# Tuning a two-helix minibinder against a PTS subunit IIA

The starting design was a 68-residue minibinder, its two helices lying against PTS sugar transporter subunit IIA from Micrococcales (possibly a single domain of that protein).

Target sequence: MTLEPVIIAAPFTAMAAAMSYVPDEVFASNIVGPGIALIPTSTSGRVEVFAPVSGVVAAVFPHAFSIDVGDSRNVLVHLGIDTVELRGDGFELHVSQGDTVERGDLMISWEPSVAEQAGYALHCPVVAVQAEDSDFDIVAELGQPVTVGTPLAVWRLREA

Starting binder: DEEDEEDEELEEILRELLVEFIEFFILYQASRRAFGDEEAREKFLEFFEEFREEFRELRRRLRRRRRR

Predicted complex (target, then binder):
């Protein structure tokens, strides 16, 4: 029996980069899981952040959320680095823990200039939490821009 | 059946552990600057690596059992 792969889509328009470029050793070393870093292409104005996958909202912070896609799979979107220090400044949540969402649903409205002016990096890890590397296939072209909904990666669950 | 019920409990435990891990990691980010202590930072990193190993092993064991 083959489980359906989960397509992880870009939650906002950005430049796609390898996780190794994230200025945070835990993200960059894949301790949380494999992923793709997104860097917003514009910091002027608001960036609307959409669900990269369908599922149930599991963890929620002003600057980050995770979505449970079943079978012990969670996708984390983390906006900026150390941005928890902003205590929500520049972020507006549109979802709550336990909400069911579909890919493309609005999750967070973000004003990246708030983080940038406070001196925080704007790299946004999109991570398949605790995924095995062999189950995670990057399909986006790293070093290139992506738009909302562009497939970034495919997360398979290889049971056999 | 008892094994089916046990597997459902293990799946829920894994789900809860994963959410707790994510939340703890984010709280760690908030606290690491307040600590300013390299030894404490290293202990948190060691914890994250241990969680990674244990969680993935537990999940693999559950998936093997469910294939039966």
């Amino acid at each position: 029996m083959t489980l359906e792969p989960v397509i992880i889509a870009a939650p906002f328009t950005a430049m796609a980069a390898a996780m190794s470029y994230v200025p945070d050793e835990v993200f960059a070393s894949n301790i949380v899981g494999p992923g793709i870093a997104l860097i917003p292409t514009s910091t002027s104005g608001r960036v609307e952040v959409f669900a990269p996958v369908s599922g149930v909202v599991a963890a929620v912070f002003p600057h980050a959320f995770s979505i449970d896609v079943g079978d012990s799979r969670n996708v984390l979107v983390h906006l900026g680095i150390d941005t928890v220090e902003l205590r929500g400044d520049g972020f507006e949540l549109h979802v709550s823990q336990g909400d069911t969402v579909e890919r493309g649903d609005l999750m967070i409205s973000w004003e990246p200039s708030v983080a940038e002016q406070a001196g925080y990096a704007l790299h946004c890890p999109v991570v398949a939490v605790q995924a095995e590397d062999s189950d995670f296939d990057i399909v986006a072209e790293l070093g290139q821009p992506v738009t909302v909904g562009t497939p970034l990666a495919v997360w398979r669950l290889r049971e056999a | 059946d008892e094994e089916d019920e046990e597997d459902e409990e293990l799946e829920e435990i894994l789900r809860e552990l994963l959410v707790e891990f994510i939340e703890f990691f984010i709280l760690y980010q908030a606290s690491r600057r307040a600590f300013g202590d390299e030894e404490a930072r290293e202990k948190f990193l060691e914890f994250f690596e241990e969680f990674r190993e244990e969680f993935r092993e537990l999940r693999r064991r559950l998936r093997r059992r469910r294939r039966r």

The binder's first helix laid hydrophobic side chains over the target's Val32, Phe61, Val84 and Val129, while the second ran past the target's Ile31 and Gln130. Arginines on both helices paired with acidic target residues. All structures and binding effects here were computed, and none was measured. Every substitution was made in the binder, on the current lead.

## The acidic rim and the hydrophobic surface

Trial 1 changed arginine 15 to aspartate and arginine 32 to lysine. Arg15 had formed a salt bridge with the target's Asp68, and Arg32 with its Asp24 and Asp82. The prediction flagged a possible affinity gain, and the pair was carried forward.

Lys32 kept both salt bridges. Asp15 hydrogen-bonded to the target's Ser72 but sat near the like-charged Asp68. The binder's Phe21, Tyr28 and Phe44 also gained contacts, so the helices may have seated better, though neither substitution could be credited alone.

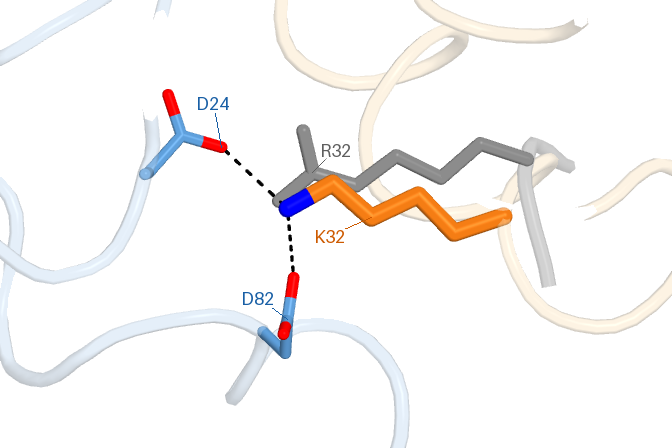
Arginine 32 to lysine beside target Asp24 and Asp82, with the old side chain gray, the new one orange and target residues blue. Throughout, dashed lines are the polar contacts of just the one model drawn; the text goes by what most predictions agree on, which may be fewer bonds.

Trial 2 changed phenylalanine 48, which rested on the target's Ile31, to leucine. The model suggested much lower affinity. Leu48 still reached Ile31 and added the target's Val26, which the binder's Phe44 let go. The ring may have supported the packing better, but the contacts did not explain so large a drop.

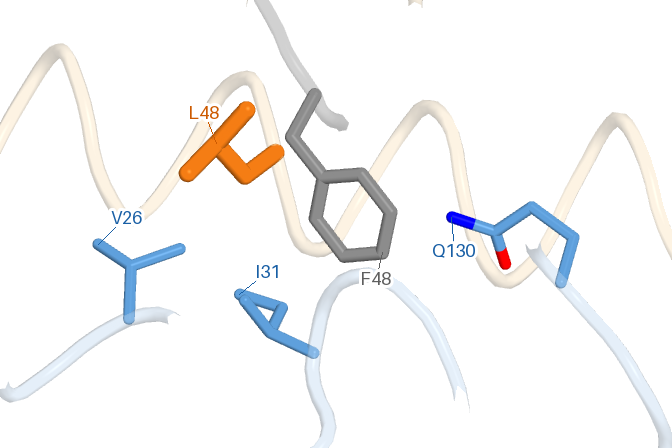
Phenylalanine 48 to leucine, with target Val26, Ile31 and Gln130.

Trial 3 changed glutamate 8 to arginine and leucine 18 to asparagine. Glu8 had no consistent target contact, while Leu18 lay against the target's Ser72 and Gln130. On predicted binding, the current lead won by a wide margin. The variant could not be placed reliably on the target, and the two substitutions' effects could not be separated.

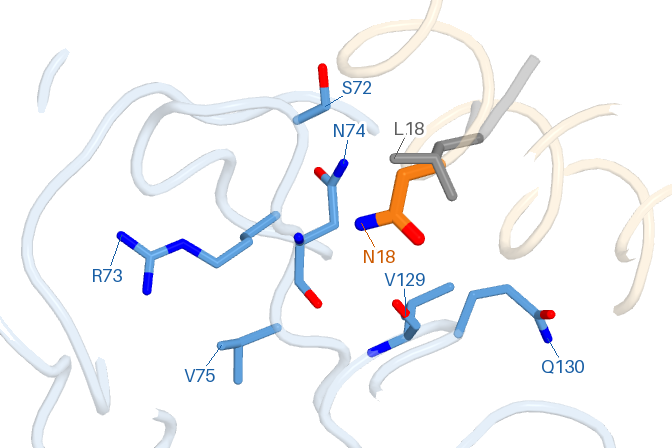
Leucine 18 to asparagine, overlaid on the earlier pose, near target Ser72, Asn74, Val129 and Gln130.

Trial 4 changed isoleucine 26, nestled against the target's Phe61 and Val84, to phenylalanine. It was flagged as a possible affinity loss. The ring kept Phe61 and reached the target's Ala64, Leu76 and His78, but left Val84. The binder's Val19 and Ala30 also lost their contacts, so the extra bulk probably nudged the helix out of place.

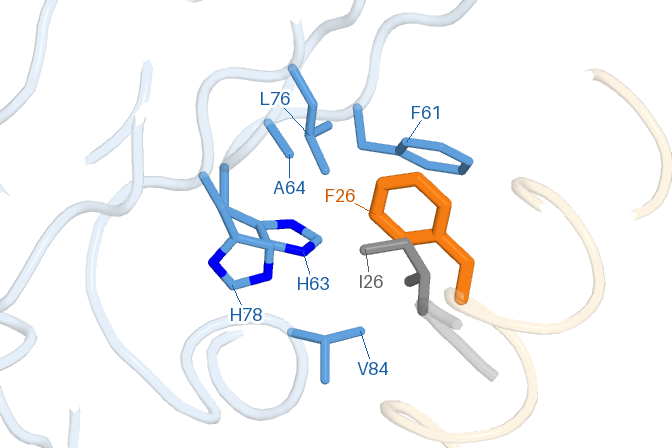
Isoleucine 26 to phenylalanine, with target Phe61, Ala64, Leu76, His78 and Val84.

## Around the target's Gln130 and Ser72

Trial 5 changed phenylalanine 55, which leaned on the target's Gln130, to threonine. The model put affinity lower than before. Thr55 hydrogen-bonded to Gln130, but the binder's Phe21 lost that residue and its Arg59 lost a salt bridge to the target's Glu132. An exposed hydrogen bond, which competes with water, was probably a poor trade for broad aromatic contact.

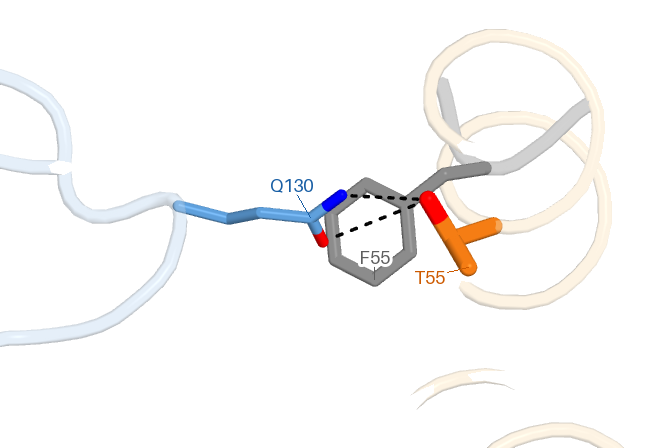
Phenylalanine 55 to threonine beside target Gln130.

Trial 6 changed leucine 18 to asparagine alone, at the spot touching the target's Ser72 and Gln130. Predicted binding strongly favored the current lead. Asn18 touched the target's Asn74 instead, and salt bridges to the target's Glu85 and Glu132 disappeared. The two side chains are similar in size, so the likely cost was moving a polar amide out of water into a sheltered position.

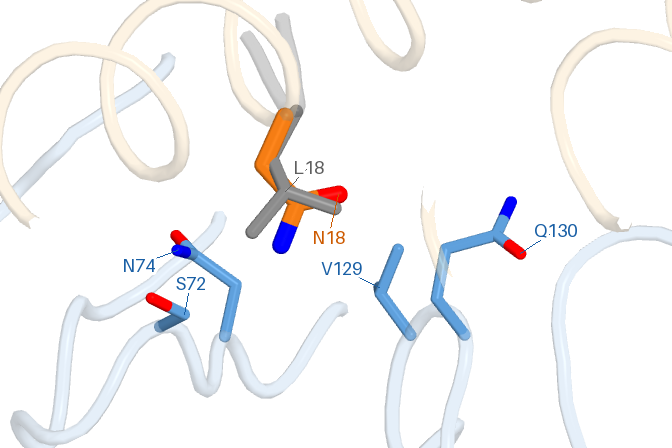
Leucine 18 to asparagine, with target Ser72, Asn74, Val129 and Gln130.

## The two ends of the interface

Trial 7 changed arginine 66, the salt-bridge partner of the target's Asp71, to leucine. The flag was for a possible large affinity loss. Leu66 found no lasting partner on the target. That ion pair may have pinned down the end of the second helix, something a shorter, uncharged side chain could not do.

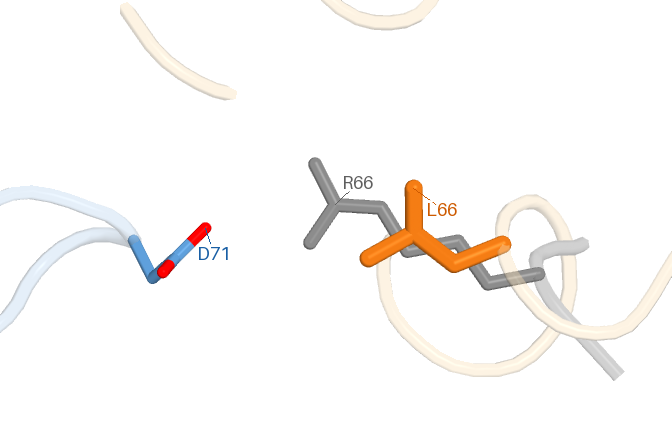
Arginine 66 to leucine near target Asp71.

Trial 8 changed tyrosine 28 to aspartate. Tyr28 had lain against the target's Asp24 and Val26, hydrogen-bonding to the former. The model suggested far lower affinity and found no dependable binding arrangement. Aspartate presumably cost twice, removing the ring and bringing negative charge toward an acidic residue.

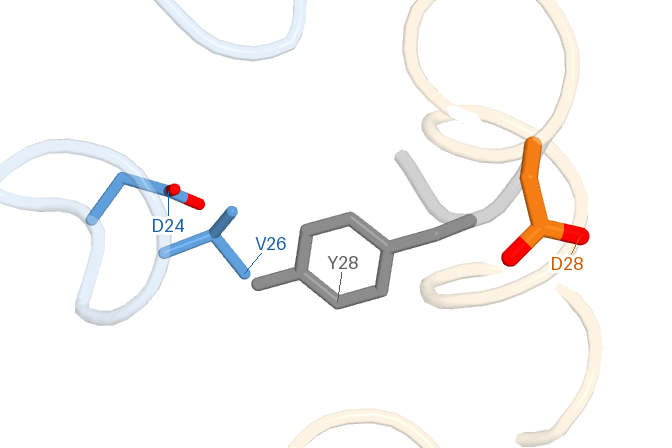
Tyrosine 28 to aspartate, with target Asp24 and Val26.

Trial 9 combined leucine 18 to asparagine with arginine 66 to leucine, at positions contacting the target's Ser72, Gln130 and Asp71. The current lead held a large advantage in predicted binding. Each substitution alone had left a recognizable complex, but together they gave no trustworthy pose, perhaps because both loosened the same end of the interface.

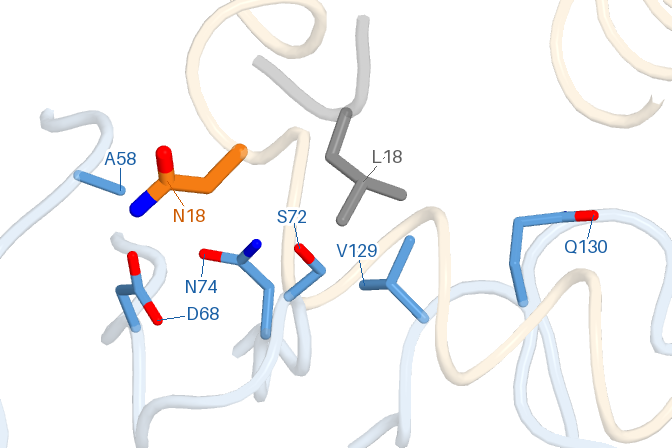
Leucine 18 to asparagine, superimposed on the earlier pose, near target Ser72, Asn74, Val129 and Gln130.

## The middle of the first helix

Trial 10 changed isoleucine 26 to phenylalanine and glutamate 57 to alanine. Ile26 had touched the target's Phe61 and Val84, and Glu57 had no regular target partner. The pair was flagged for a possible steep drop in affinity. Phe26 again spread toward the target's Leu76 and His78, while the binder's Val19 and Ala30 again lost contact. Ala57 stayed clear of the target, leaving it unexplained why this fared worse than Phe26 alone.

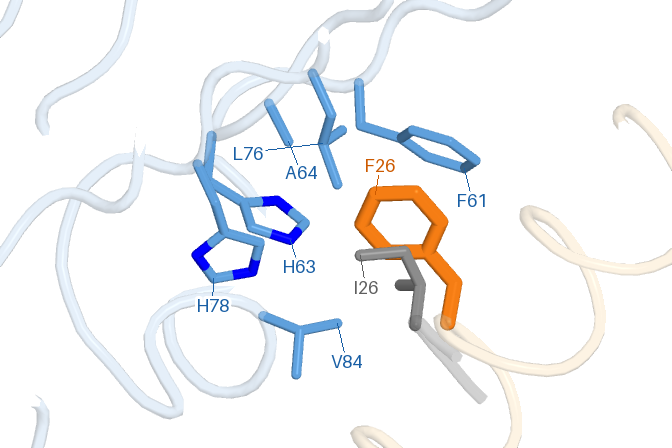
Isoleucine 26 to phenylalanine, with target Phe61, His63, Ala64, Leu76, His78 and Val84.

Trial 11 changed phenylalanine 25, which sat against the target's Val26, Phe27 and Val32, to leucine. The model suggested higher affinity, and this variant became the current lead. Leu25 kept Phe27 and Val32 but gave up Val26, while the binder's Ile26 gained the target's His63. A smaller hydrophobic side chain may have let the helix settle more snugly.

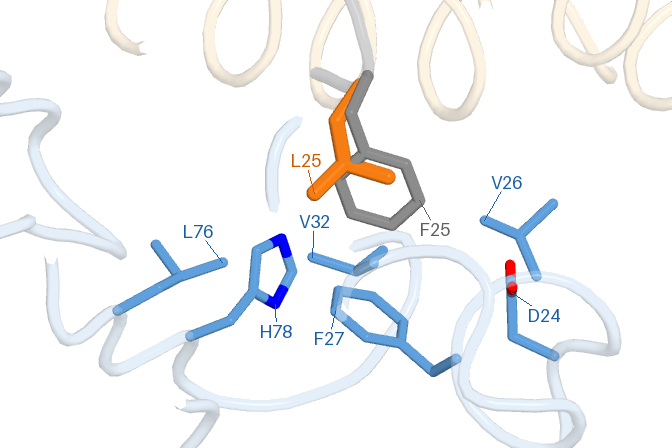
Phenylalanine 25 to leucine, with target Val26, Phe27 and Val32.

Trial 12 changed leucine 25 back to phenylalanine and glutamate 50 to arginine. Leu25 had touched the target's Phe27 and Val32, while Glu50 made no persistent target contact. The predicted binding advantage went to the current lead. Phe25 regained the target's Val26, and Arg50 did not engage. This fitted a preference for leucine at 25, although the charge reversal might have contributed.

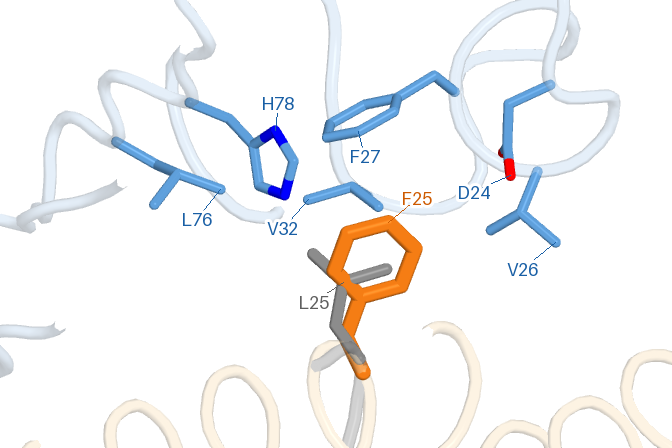
Leucine 25 to phenylalanine, with target Val26, Phe27 and Val32.

## Along the first helix and its neighbors

Trial 13 tried leucine 18 to asparagine in the new lead, where Leu18 rested on the target's Ser72 and Asn74. The prediction flagged a possible major affinity loss. Asn18 kept Asn74 and hydrogen-bonded to the Ser72 backbone, but the binder's Arg59 and Arg66 lost their salt bridges. One hydrogen bond apparently could not replace leucine's hydrophobic fit.

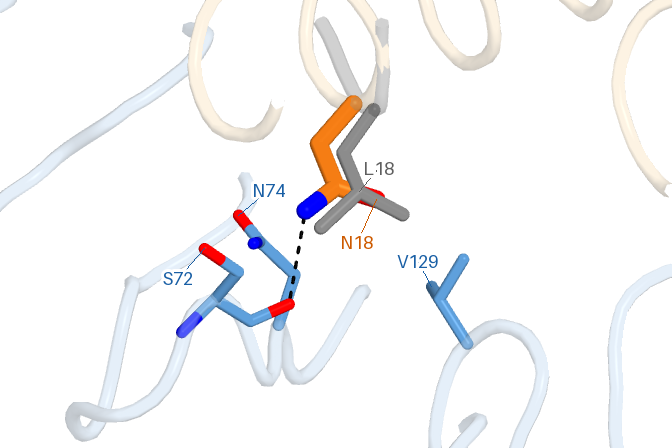
Leucine 18 to asparagine, with target Ser72, Asn74 and Val129.

Trial 14 changed leucine 25 to phenylalanine and glutamine 29 to aspartate. Leu25 had contacted the target's Phe27 and Val32, and Gln29 had hydrogen-bonded to its Asp24 and His78. The model suggested much weaker binding, with no convincing placement on the target. The previous lead had docked with Phe25, which pointed to Asp29. Aspartate is shorter than glutamine, lacks its hydrogen-bond donor and would likely repel Asp24.

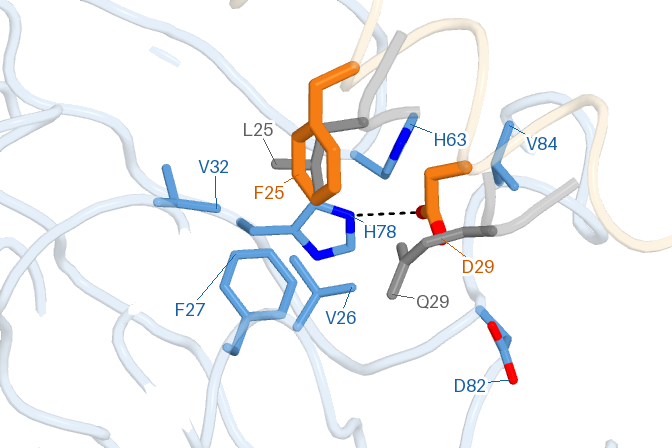
Glutamine 29 to aspartate and leucine 25 to phenylalanine, with target Phe27, Val32, His78 and Asp82.

Trial 15 changed leucine 18 to asparagine and arginine 63 to leucine. Leu18 had lain on the target's Ser72 and Asn74, while Arg63 only grazed its Asp71 and Leu157. Predicted binding heavily favored the current lead. Leu63 settled against Leu157 and Asn18 again bonded to the Ser72 backbone, but the binder's Asp15 and Tyr28 lost their hydrogen bonds. Asn18 alone had already been costly, so Leu63 offered no evident rescue.

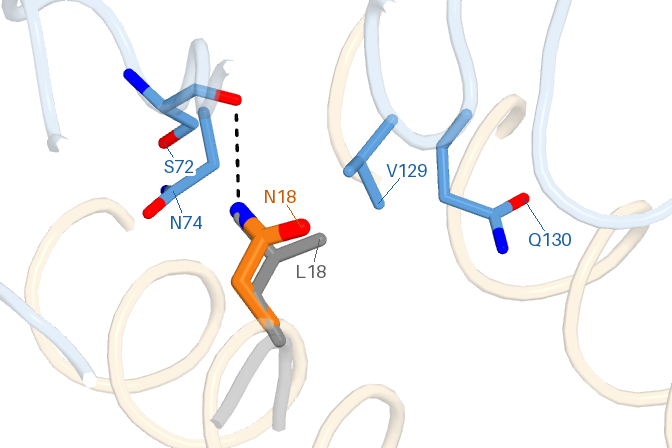
Leucine 18 to asparagine, with target Ser72, Asn74, Val129 and Gln130.

Trial 16 changed phenylalanine 21 to leucine and tyrosine 28 to phenylalanine. Phe21 had spanned the target's Val32, Val129 and Gln130, and Tyr28 had engaged its Asp24 and Val26. The pair was flagged as a possible large affinity loss. Leu21 retained only Gln130, and Phe28, lacking the hydroxyl, no longer held on to the target. Either the shorter reach or the missing hydrogen bond could have been responsible, or both.

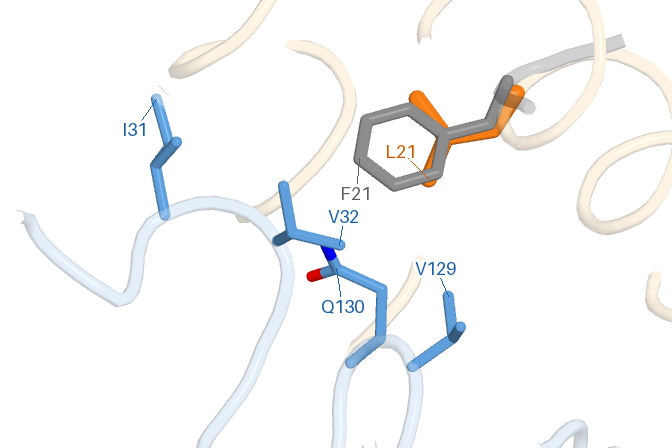
Phenylalanine 21 to leucine, with target Ile31, Val32, Val129 and Gln130.

## What this target wants

The best design came from trial 11 and carried arginine 15 to aspartate, phenylalanine 25 to leucine and arginine 32 to lysine. It was predicted to bind better than the start, with a confidently modelled interface.

Final binder: DEEDEEDEELEEILDELLVEFIEFLILYQASKRAFGDEEAREKFLEFFEEFREEFRELRRRLRRRRRR

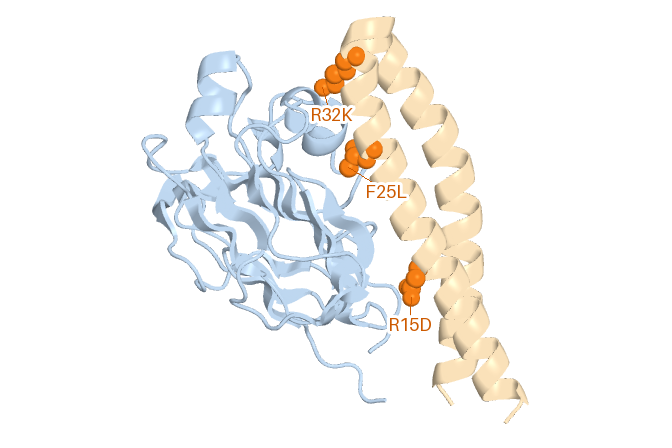
The final complex, with the target pale blue, the binder pale orange and side chains differing from the start as orange spheres.

The predictions favored a hydrophobic center with carefully sized side chains. On the binder, that meant leucine at 18 near the target's Ser72 and Asn74, leucine at 25 against Phe27 and Val32, and isoleucine at 26 against Phe61 and Val84. Phenylalanine was preferred at 48 and 55, facing the target's Ile31 and Gln130, and probably at 21, which was only changed in a pair.

Around that center, the predictions favored hydrogen-bond donors and positive charge facing the target's acidic residues: binder Tyr28, Gln29 and Lys32 near Asp24, and Arg66 at Asp71. Asp15 was an exception, accepted beside the target's Asp68 but never tested alone.

They argued against asparagine at 18, aromatic bulk at 25 or 26, smaller side chains at 48 or 55, aspartate at 28 or 29, and removing the charge at 66. A new hydrogen bond or a wider spread of contacts was not enough when the surrounding fit suffered.